# Shaping a minibinder against a universal stress protein

An arginine at the very end of the target, a universal stress protein from Pseudomonadota, marked the binding site, placing a positive charge beside a hydrophobic strand. An 84-residue minibinder paired its second strand with that strand and rested its first helix nearby. All structures and effects on binding described here were computed predictions, not measurements.

Target sequence: MFKTILVPTDGSERSDKAIATAVDYAKNSGARLIGITVAEPYPFSPLAESSMAIDPALYEENVKTLAQQHIKKITDAATAAGVPCQTEIVMSFNPDEEIIKAAQLHACDAIFMASHGRSGLSRIFLGSKTQKVLTHSTIPVLVLR

Starting binder: MERRKFKIKLEIEEGAKYSREQAEEIVDIILLIREAVRNNNEPSLELDIYMRSEDGGKPPVRIRLSESDEDYTYEELLEQLLKQ

This is the structural model for those sequences.
Amino acid sequence: MFKTILVPTDGSERSDKAIATAVDYAKNSGARLIGITVAEPYPFSPLAESSMAIDPALYEENVKTLAQQHIKKITDAATAAGVPCQTEIVMSFNPDEEIIKAAQLHACDAIFMASHGRSGLSRIFLGSKTQKVLTHSTIPVLVLR
Amino acid sequence: MERRKFKIKLEIEEGAKYSREQAEEIVDIILLIREAVRNNNEPSLELDIYMRSEDGGKPPVRIRLSESDEDYTYEELLEQLLKQ
């Protein structure tokens, strides 16, 4: 029985389903949740055309606002269910690495995640982020399809 | 009004082996997930559990829950996991 569960979210409908299932599981089992979302740092190179490039400060403000909205879904659901919850927003190009780091940092004993993120193409195949987490995780991973 | 019941289909990779302790953990997880599905009024759920098996790999236990007339018991699920 899991005691501390990491729940990544990218704001997608698939991750919303993973959140709902994880919250109900924790409510019934007495587990606590660690919510994480990983936001991408400013991606434009110095060589980008000015019409395509966004001001780095504006970009990072927008991305942080979106990340806060995504993580709020976890905190609202956990609060409504009376489930203890901690959350994290991390800026990184490598969400799989940050997910593994967060699981270790918080001594999580399981990861509940979706089969695909925002760019998923097929219900038959796992998304690349999910596959990388599965490859590197030393704890059980539950993947909702 | 009776509680909704769920058929639980397990698909286990050929050759995957679990200790009794691991199998009991997996069954406990499945039954808690069944309660979660009951609480959120979903008609079904598909999930994969990736956990290290005795042979050193991490093959998935693939689980499909769907509404049914009967629930599986703890012993029935445990037996399926230990058959390998």
């Amino acid at each position: 029985m899991f005691k501390t569960i990491l729940v990544p979210t990218d704001g997608s409908e698939r991750s919303d389903k993973a959140i709902a299932t994880a919250v109900d599981y924790a409510k019934n089992s007495g587990a606590r949740l660690i919510g994480i979302t990983v936001a991408e740092p400013y991606p434009f190179s110095p060589l980008a055309e000015s019409s395509m490039a966004i001001d780095p400060a504006l970009y990072e403000e927008n991305v942080k606002t979106l990340a806060q909205q995504h993580i709020k879904k976890i905190t609202d659901a956990a609060t409504a269910a009376g489930v203890p919850c901690q959350t994290e927003i991390v800026m990184s190009f490598n969400p799989d690495e940050e997910i593994i780091k967060a699981a270790q940092l918080h001594a999580c004993d399981a990861i509940f995640m979706a089969s695909h993120g925002r760019s998923g193409l097929s219900r038959i195949f796992l998304g690349s982020k999910t596959q990388k987490v599965l490859t590197h995780s030393t704890i059980p991973v539950l993947v909702l399809r | 009004m009776e509680r909704r019941k769920f058929k639980i289909k397990l698909e286990i990779e050929e050759g995957a082996k679990y200790s009794r302790e691991q199998a009991e953990e997996i069954v406990d997880i499945i039954l808690l997930i069944r309660e979660a599905v009951r609480n959120n009024n979903e008609p079904s759920l598909e999930l994969d559990i990736y956990m290290r098996s005795e042979d050193g790999g991490k093959p998935p236990v693939r689980i499909r829950l769907s509404e049914s007339d009967e629930d599986y018991t703890y012993e029935e699920l445990l037996e399926q996991l230990l058959k390998q």

Each step altered the best design so far. Residues belong to the binder unless identified as the target's.

1. Together, p.Leu32Arg, p.Asn39Arg and p.Tyr50Ile were predicted to be strongly deleterious. On the helix, Arg32 still touched target Met1 and Tyr25, and Arg39 gained a salt bridge to target Asp24. On the strand, Ile50 kept the backbone hydrogen bond to target Val141 but lost the tyrosine's contact with target Val143. The new charge pair apparently could not offset poorer hydrophobic packing.

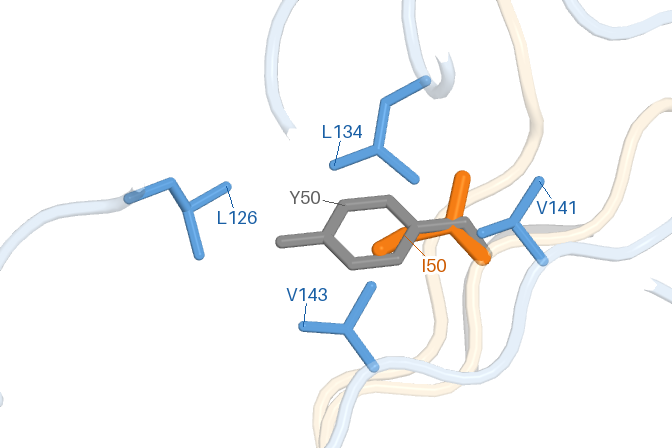
The p.Tyr50Ile substitution, with the old side chain gray, the new one orange, and target residues including Leu134 and Val143 blue. Each close-up shows one of several predicted models, with close polar atoms joined by dashes; a bond that most other predictions lack is treated as absent in the text.

2. The predicted effect of p.Ile29Arg, p.Asn39Asp and p.Asp48Glu was strongly negative. The binder could not be placed reliably, leaving its new contacts unknown. Helix residue Ile29 had leaned against target Phe2, a nonpolar neighbor that probably suited arginine poorly.

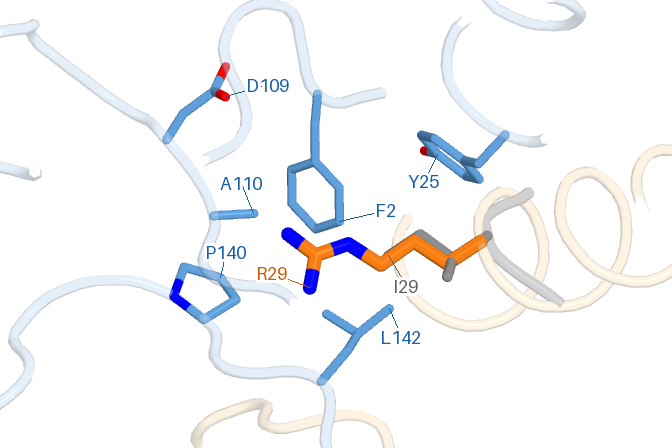
The p.Ile29Arg variant laid onto the earlier pose, near target Phe2, Tyr25 and Leu142.

3. Combining p.Asn40His with p.Asp48Gln was predicted to destabilize the complex greatly. His40 added helix contacts with target Ala20 and Asp24. Gln48 preserved the strand pairing but, being uncharged, gave up the salt bridge to target Arg145, plausibly the costlier change.

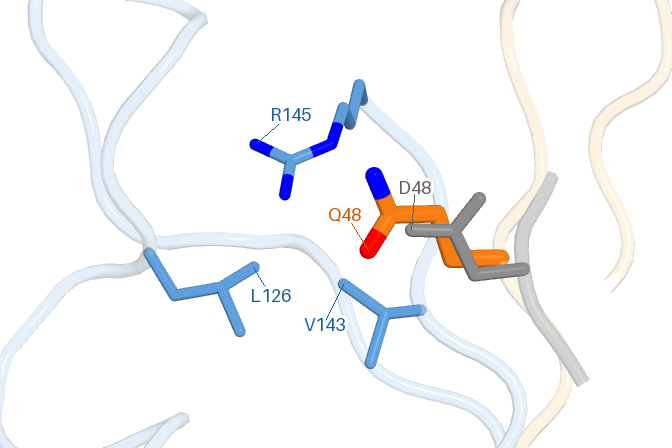
The p.Asp48Gln substitution beside target Val143 and Arg145.

4. The strand substitutions p.Glu46Gln and p.Asp48Tyr had a large negative predicted effect. The backbone hydrogen bonds survived, and Tyr48 lay against target Arg145, but both salt bridges to that arginine disappeared. An aromatic contact seemed a poor replacement for charge pairing.

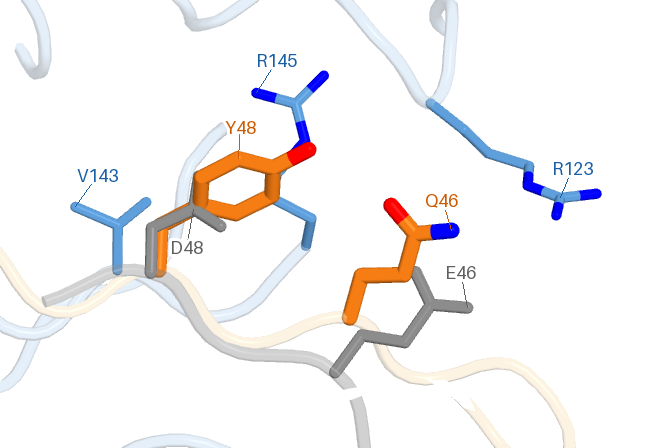
Substitutions p.Asp48Tyr and p.Glu46Gln with target Arg123, Val143 and Arg145.

5. At the same positions, p.Glu46Met and p.Asp48Phe were predicted to be highly deleterious. The binder shifted, Phe48 met target Phe125, and both salt bridges were again lost. Hydrophobic side chains could not balance the charge of target Arg145.

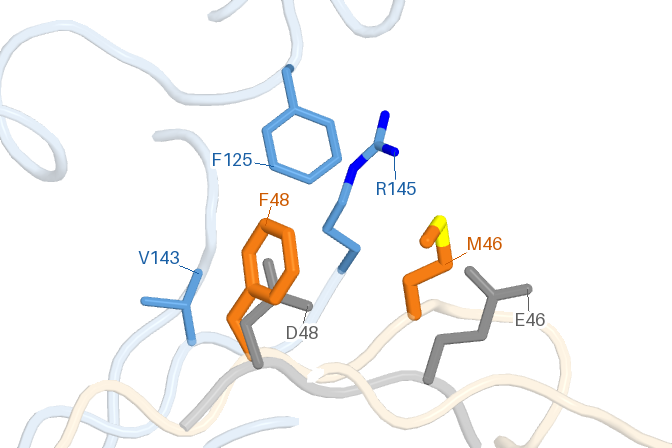
Substitutions p.Asp48Phe and p.Glu46Met with target Phe125, Val143 and Arg145.

6. The pair p.Ile29Ser and p.Glu46Asp was predicted to stabilize the complex, and both were carried forward. Ser29 exchanged packing against target Phe2 for a hydrogen bond to target Tyr25, while Glu25 took over contact with the phenylalanine. The shorter Asp46 kept its backbone bond to target Arg145 and rested against it without a salt bridge. This suggested that the bridge from position 46 was dispensable.

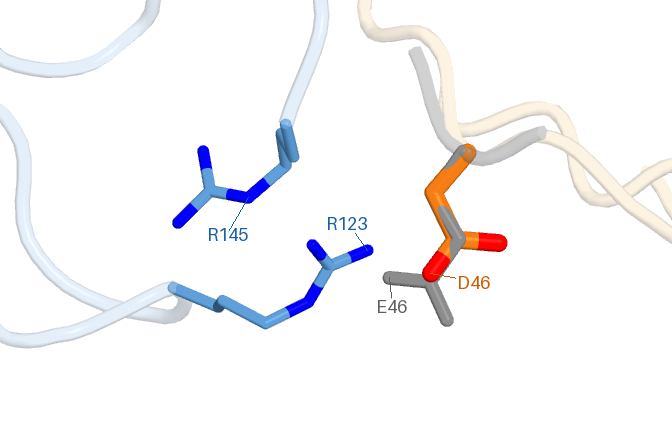
The p.Glu46Asp substitution near target Arg123 and Arg145.

7. For p.Leu32Ile with p.Asp46Leu, the predicted effect was negative. Ile32 held target Met1 and Tyr25 but no longer reached target Asn28 and Ser29, perhaps because isoleucine branches closer to the backbone. Leu46 made the same contacts as aspartate, although it removed a negative charge near target Arg145.

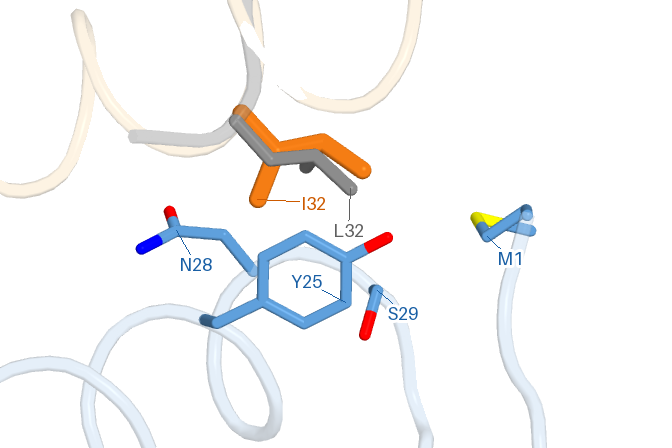
The p.Leu32Ile substitution among target Met1, Tyr25, Asn28 and Ser29.

8. Introducing p.Ile33Val and p.Leu47Phe was predicted to be roughly neutral, and neither was kept. The smaller helix residue Val33 touched target Thr21 instead of target Tyr25 and Phe112. On the strand, Phe47 retained target Leu142 but lost target Leu144. The two size changes may have offset each other.

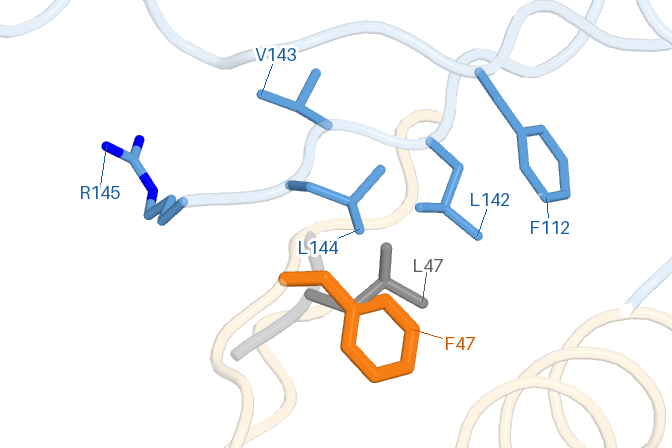
The p.Leu47Phe substitution with target Phe112, Leu142 and Leu144.

9. The combination of p.Leu45Asp, p.Asp46Glu and p.Tyr50Phe was predicted to destabilize the complex severely. Asp45 traded hydrophobic contact with target Leu144 for salt bridges to target Arg14, Lys17 and Arg123. Glu46 stopped packing against target Arg145, while Phe50 preserved the tyrosine's contacts. Charged groups pay a price for shedding water, so the new bridges may not have repaid the lost packing.

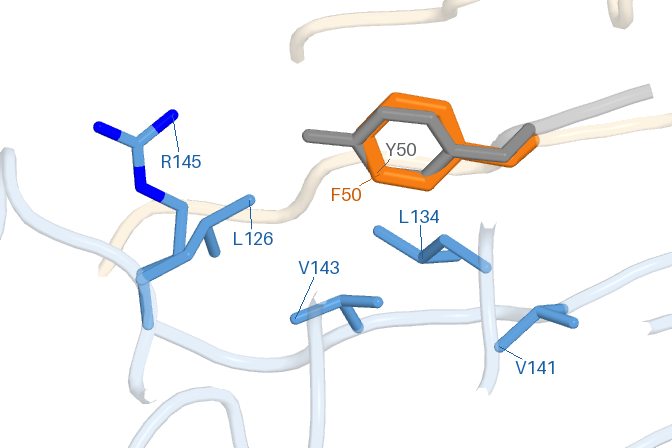
The p.Tyr50Phe substitution near target Leu134, Val141 and Val143.

10. A strongly negative predicted effect followed p.Ile33Leu, p.Tyr50Gln and p.Arg52Met. Leu33 gained target Leu142, and loop residue Met52 reached target Thr138. However, the binder moved, and Gln50 lost both the packing against target Val143 and the backbone bond to target Val141. The aromatic ring may have helped seat this end of the strand.

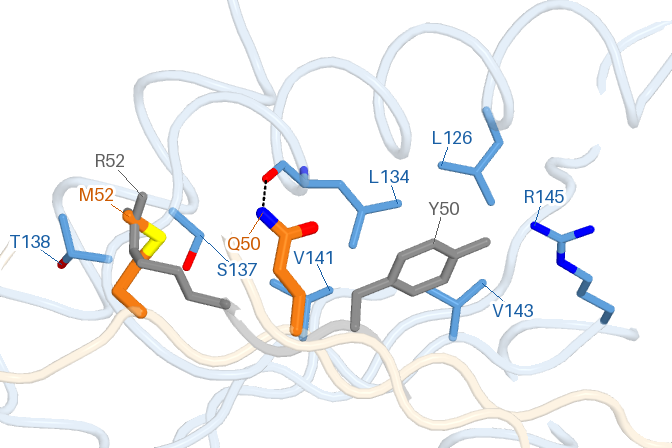
Substitutions p.Tyr50Gln and p.Arg52Met with target Leu134, Thr138 and Val141.

11. Jointly, p.Asp28Met, p.Ser29Asp and p.Asp46Leu were predicted to be very deleterious. Met28, like its predecessor, only grazed target Met1. Asp29 kept the hydrogen bond to target Tyr25 but brought charge into largely nonpolar surroundings, a likely penalty. Leu46 and Asp48 both stopped packing against target Arg145.

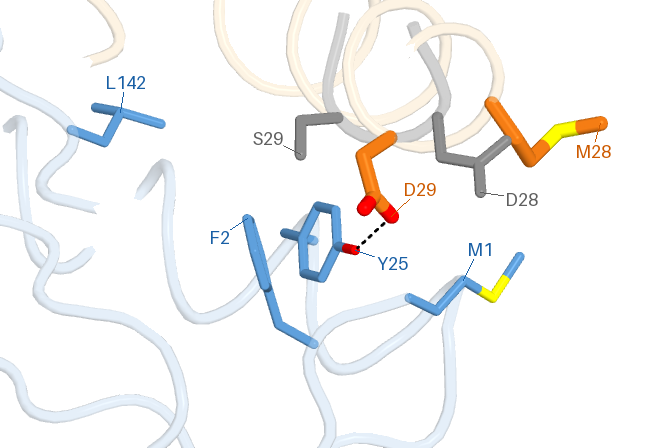
Substitutions p.Ser29Asp and p.Asp28Met near target Met1, Phe2 and Tyr25.

12. The helix substitutions p.Leu32Val and p.Glu35His were predicted to destabilize the complex markedly. The shorter Val32 lost target Asn28 and Ser29, while position 35 remained peripheral. Loop residue Lys58 also lost its hydrogen bonds to the target backbone, though Arg52 formed some instead. As in step 7, leucine's reach appeared useful.

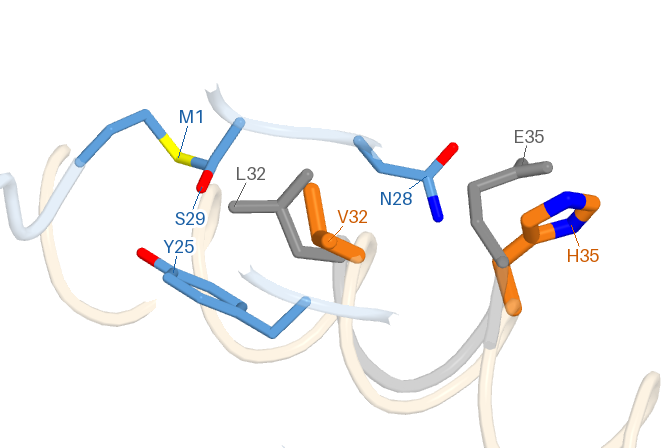
Substitutions p.Leu32Val and p.Glu35His with target Tyr25, Asn28 and Ser29.

13. With p.Asp48Glu and p.Met51Tyr, the predicted effect was strongly negative. Glu48 kept the salt bridge to target Arg145 but no longer packed against it, and Tyr51 touched target Pro140 as methionine had. Aspartate's length may have mattered alongside its charge, although the bulkier loop residue could also have been responsible.

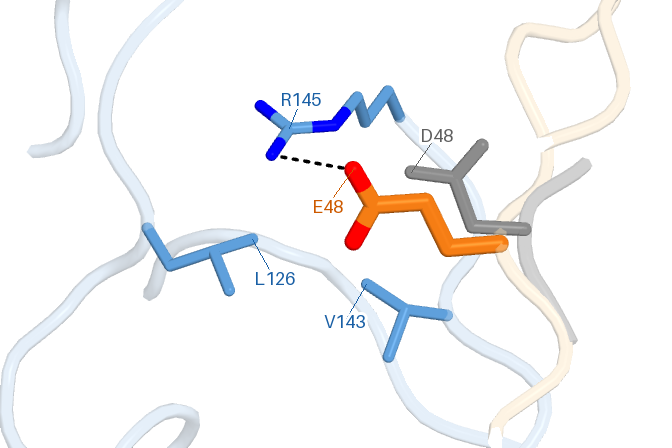
The p.Asp48Glu substitution beside target Val143 and Arg145.

14. The set p.Leu32Ile, p.Ile49Met and p.Tyr50Ala was predicted to be severely deleterious. Ala50 maintained strand pairing but was too small to cover target Leu134 and Val143. Ile32 again lost target Asn28 and Ser29, whereas Met49 still met target Leu142. Reduced packing on both helix and strand was the likely cost.

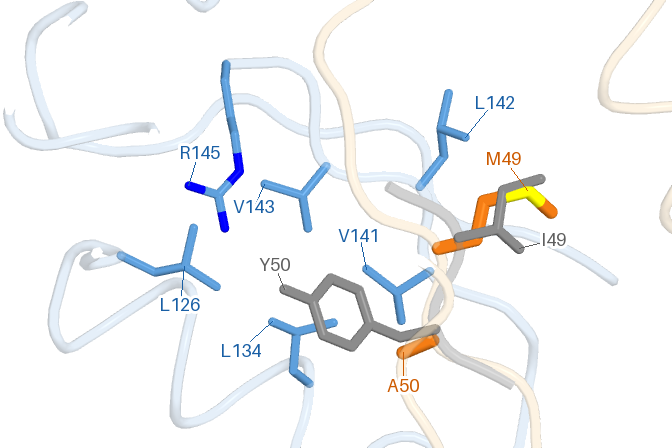
Substitutions p.Tyr50Ala and p.Ile49Met with target Leu134, Leu142 and Val143.

15. The predicted effect of p.Met1Gly, p.Ala23Leu and p.Glu42Met was positive, and all three joined the best design so far. Loop residue Glu42 had lacked a steady partner, but Met42 settled against target Lys17, as did Leu45. Lysine's long hydrocarbon stem can support such packing. Positions 1 and 23 made no lasting target contact, though they may have contributed indirectly.

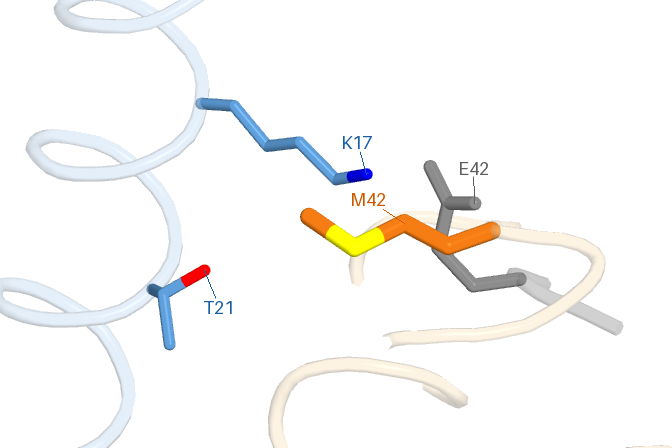
The p.Glu42Met substitution near target Lys17 and Thr21.

16. Applying p.Ile33Thr, p.Asn40Gly and p.Tyr50Phe was predicted to destabilize the complex greatly. The smaller, polar Thr33 lost target Tyr25 and Phe112. Gly40 may have loosened the helix end, since nearby Met42 and Leu45 both left target Lys17. Phe50 again preserved the ring's contacts, leaving the value of tyrosine's hydroxyl unresolved.

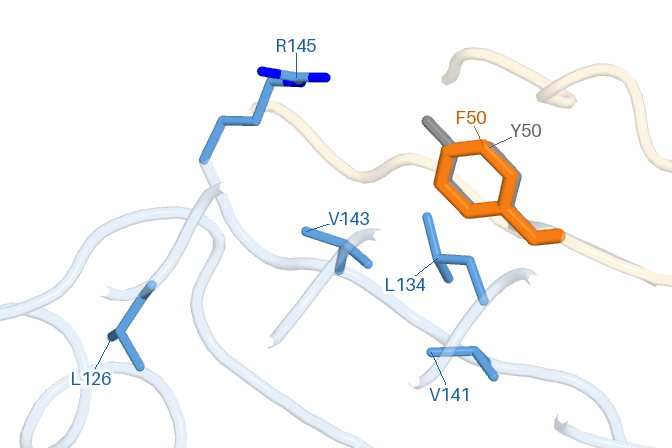
The p.Tyr50Phe substitution with target Leu126, Leu134 and Val143.

17. Taken together, p.Glu35Asp, p.Ile49Leu and p.Arg64Leu were predicted to be about neutral and were not retained. Asp35 stayed peripheral, and Leu49 still contacted target Leu142. On the third strand, Leu64 removed a positive charge near target Arg145, but lost packing against target Lys17 and Phe2 may have cancelled any benefit.

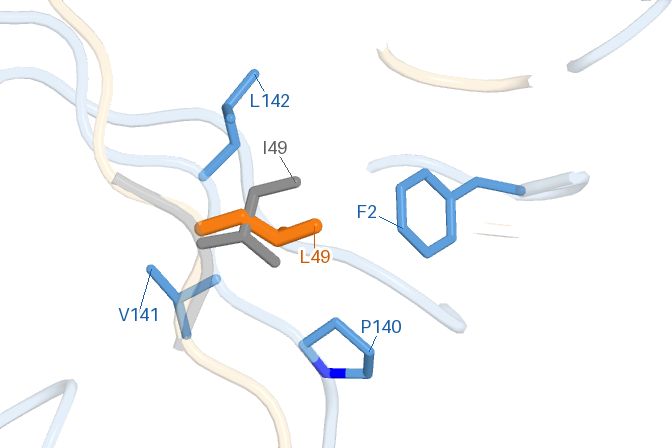
The p.Ile49Leu substitution beside target Phe2, Pro140 and Leu142.

18. The substitutions p.Ser29Ile, p.Asn41Gly and p.Pro60Ser were predicted to be beneficial and were kept. The restored Ile29 replaced serine's hydrogen bond with packing against both target Phe2 and Tyr25, suggesting that serine need not have driven the gain in step 6. Positions 41 and 60 had no steady target partners, so contacts could not explain any contribution from them.

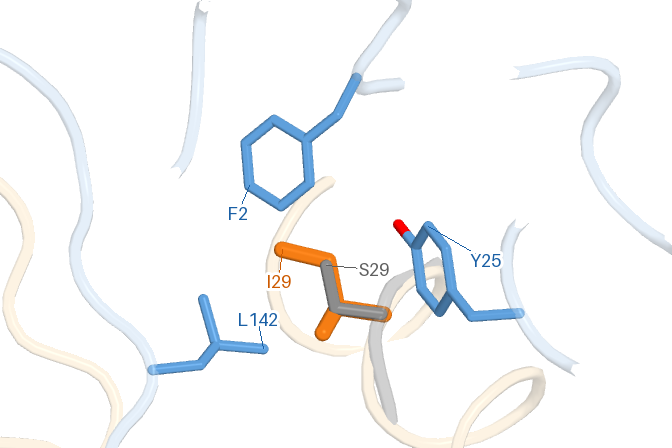
The p.Ser29Ile substitution among target Phe2, Tyr25 and Leu142.

Step 18 gave the best design overall, with a large positive predicted effect relative to the start. It carried p.Met1Gly, p.Ala23Leu, p.Asn41Gly, p.Glu42Met, p.Glu46Asp and p.Pro60Ser.

Final binder: GERRKFKIKLEIEEGAKYSREQLEEIVDIILLIREAVRNNGMPSLDLDIYMRSEDGGKPSVRIRLSESDEDYTYEELLEQLLKQ

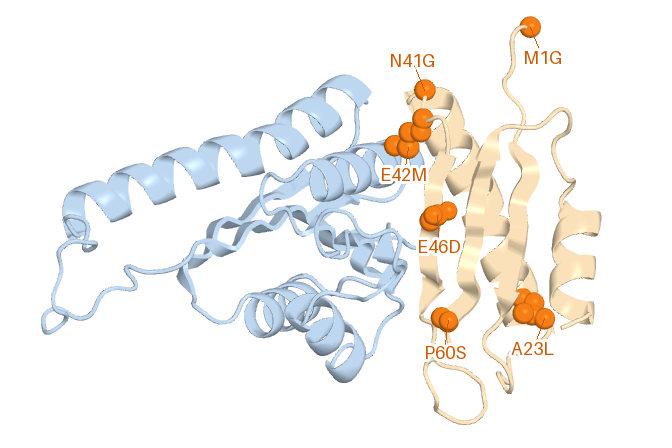
The final complex, with the target pale blue, the binder pale orange and side chains differing from the start as orange spheres.

Because substitutions always came in groups, the preferences at single positions remained inferences. The predictions favored a strand whose residues 46, 48 and 50 paired with the backbone of target Arg145, Val143 and Val141. Short acidic side chains suited positions 46 and 48, and every design replacing Asp48 fared far worse. Tyrosine at 50 covered target Leu134 and Val143, while hydrophobic residues at 45, 47 and 49 covered target Leu142 and Leu144.

On the helix, the predictions favored leucine at 32, a nonpolar residue such as isoleucine at 33, and an uncharged isoleucine or serine at 29, all around target Tyr25. Methionine at loop position 42 extended the interface to target Lys17. They argued against charge at 29, early branching at 32, polarity at 33, losing the ring at 50, and trading hydrophobic packing for extra salt bridges.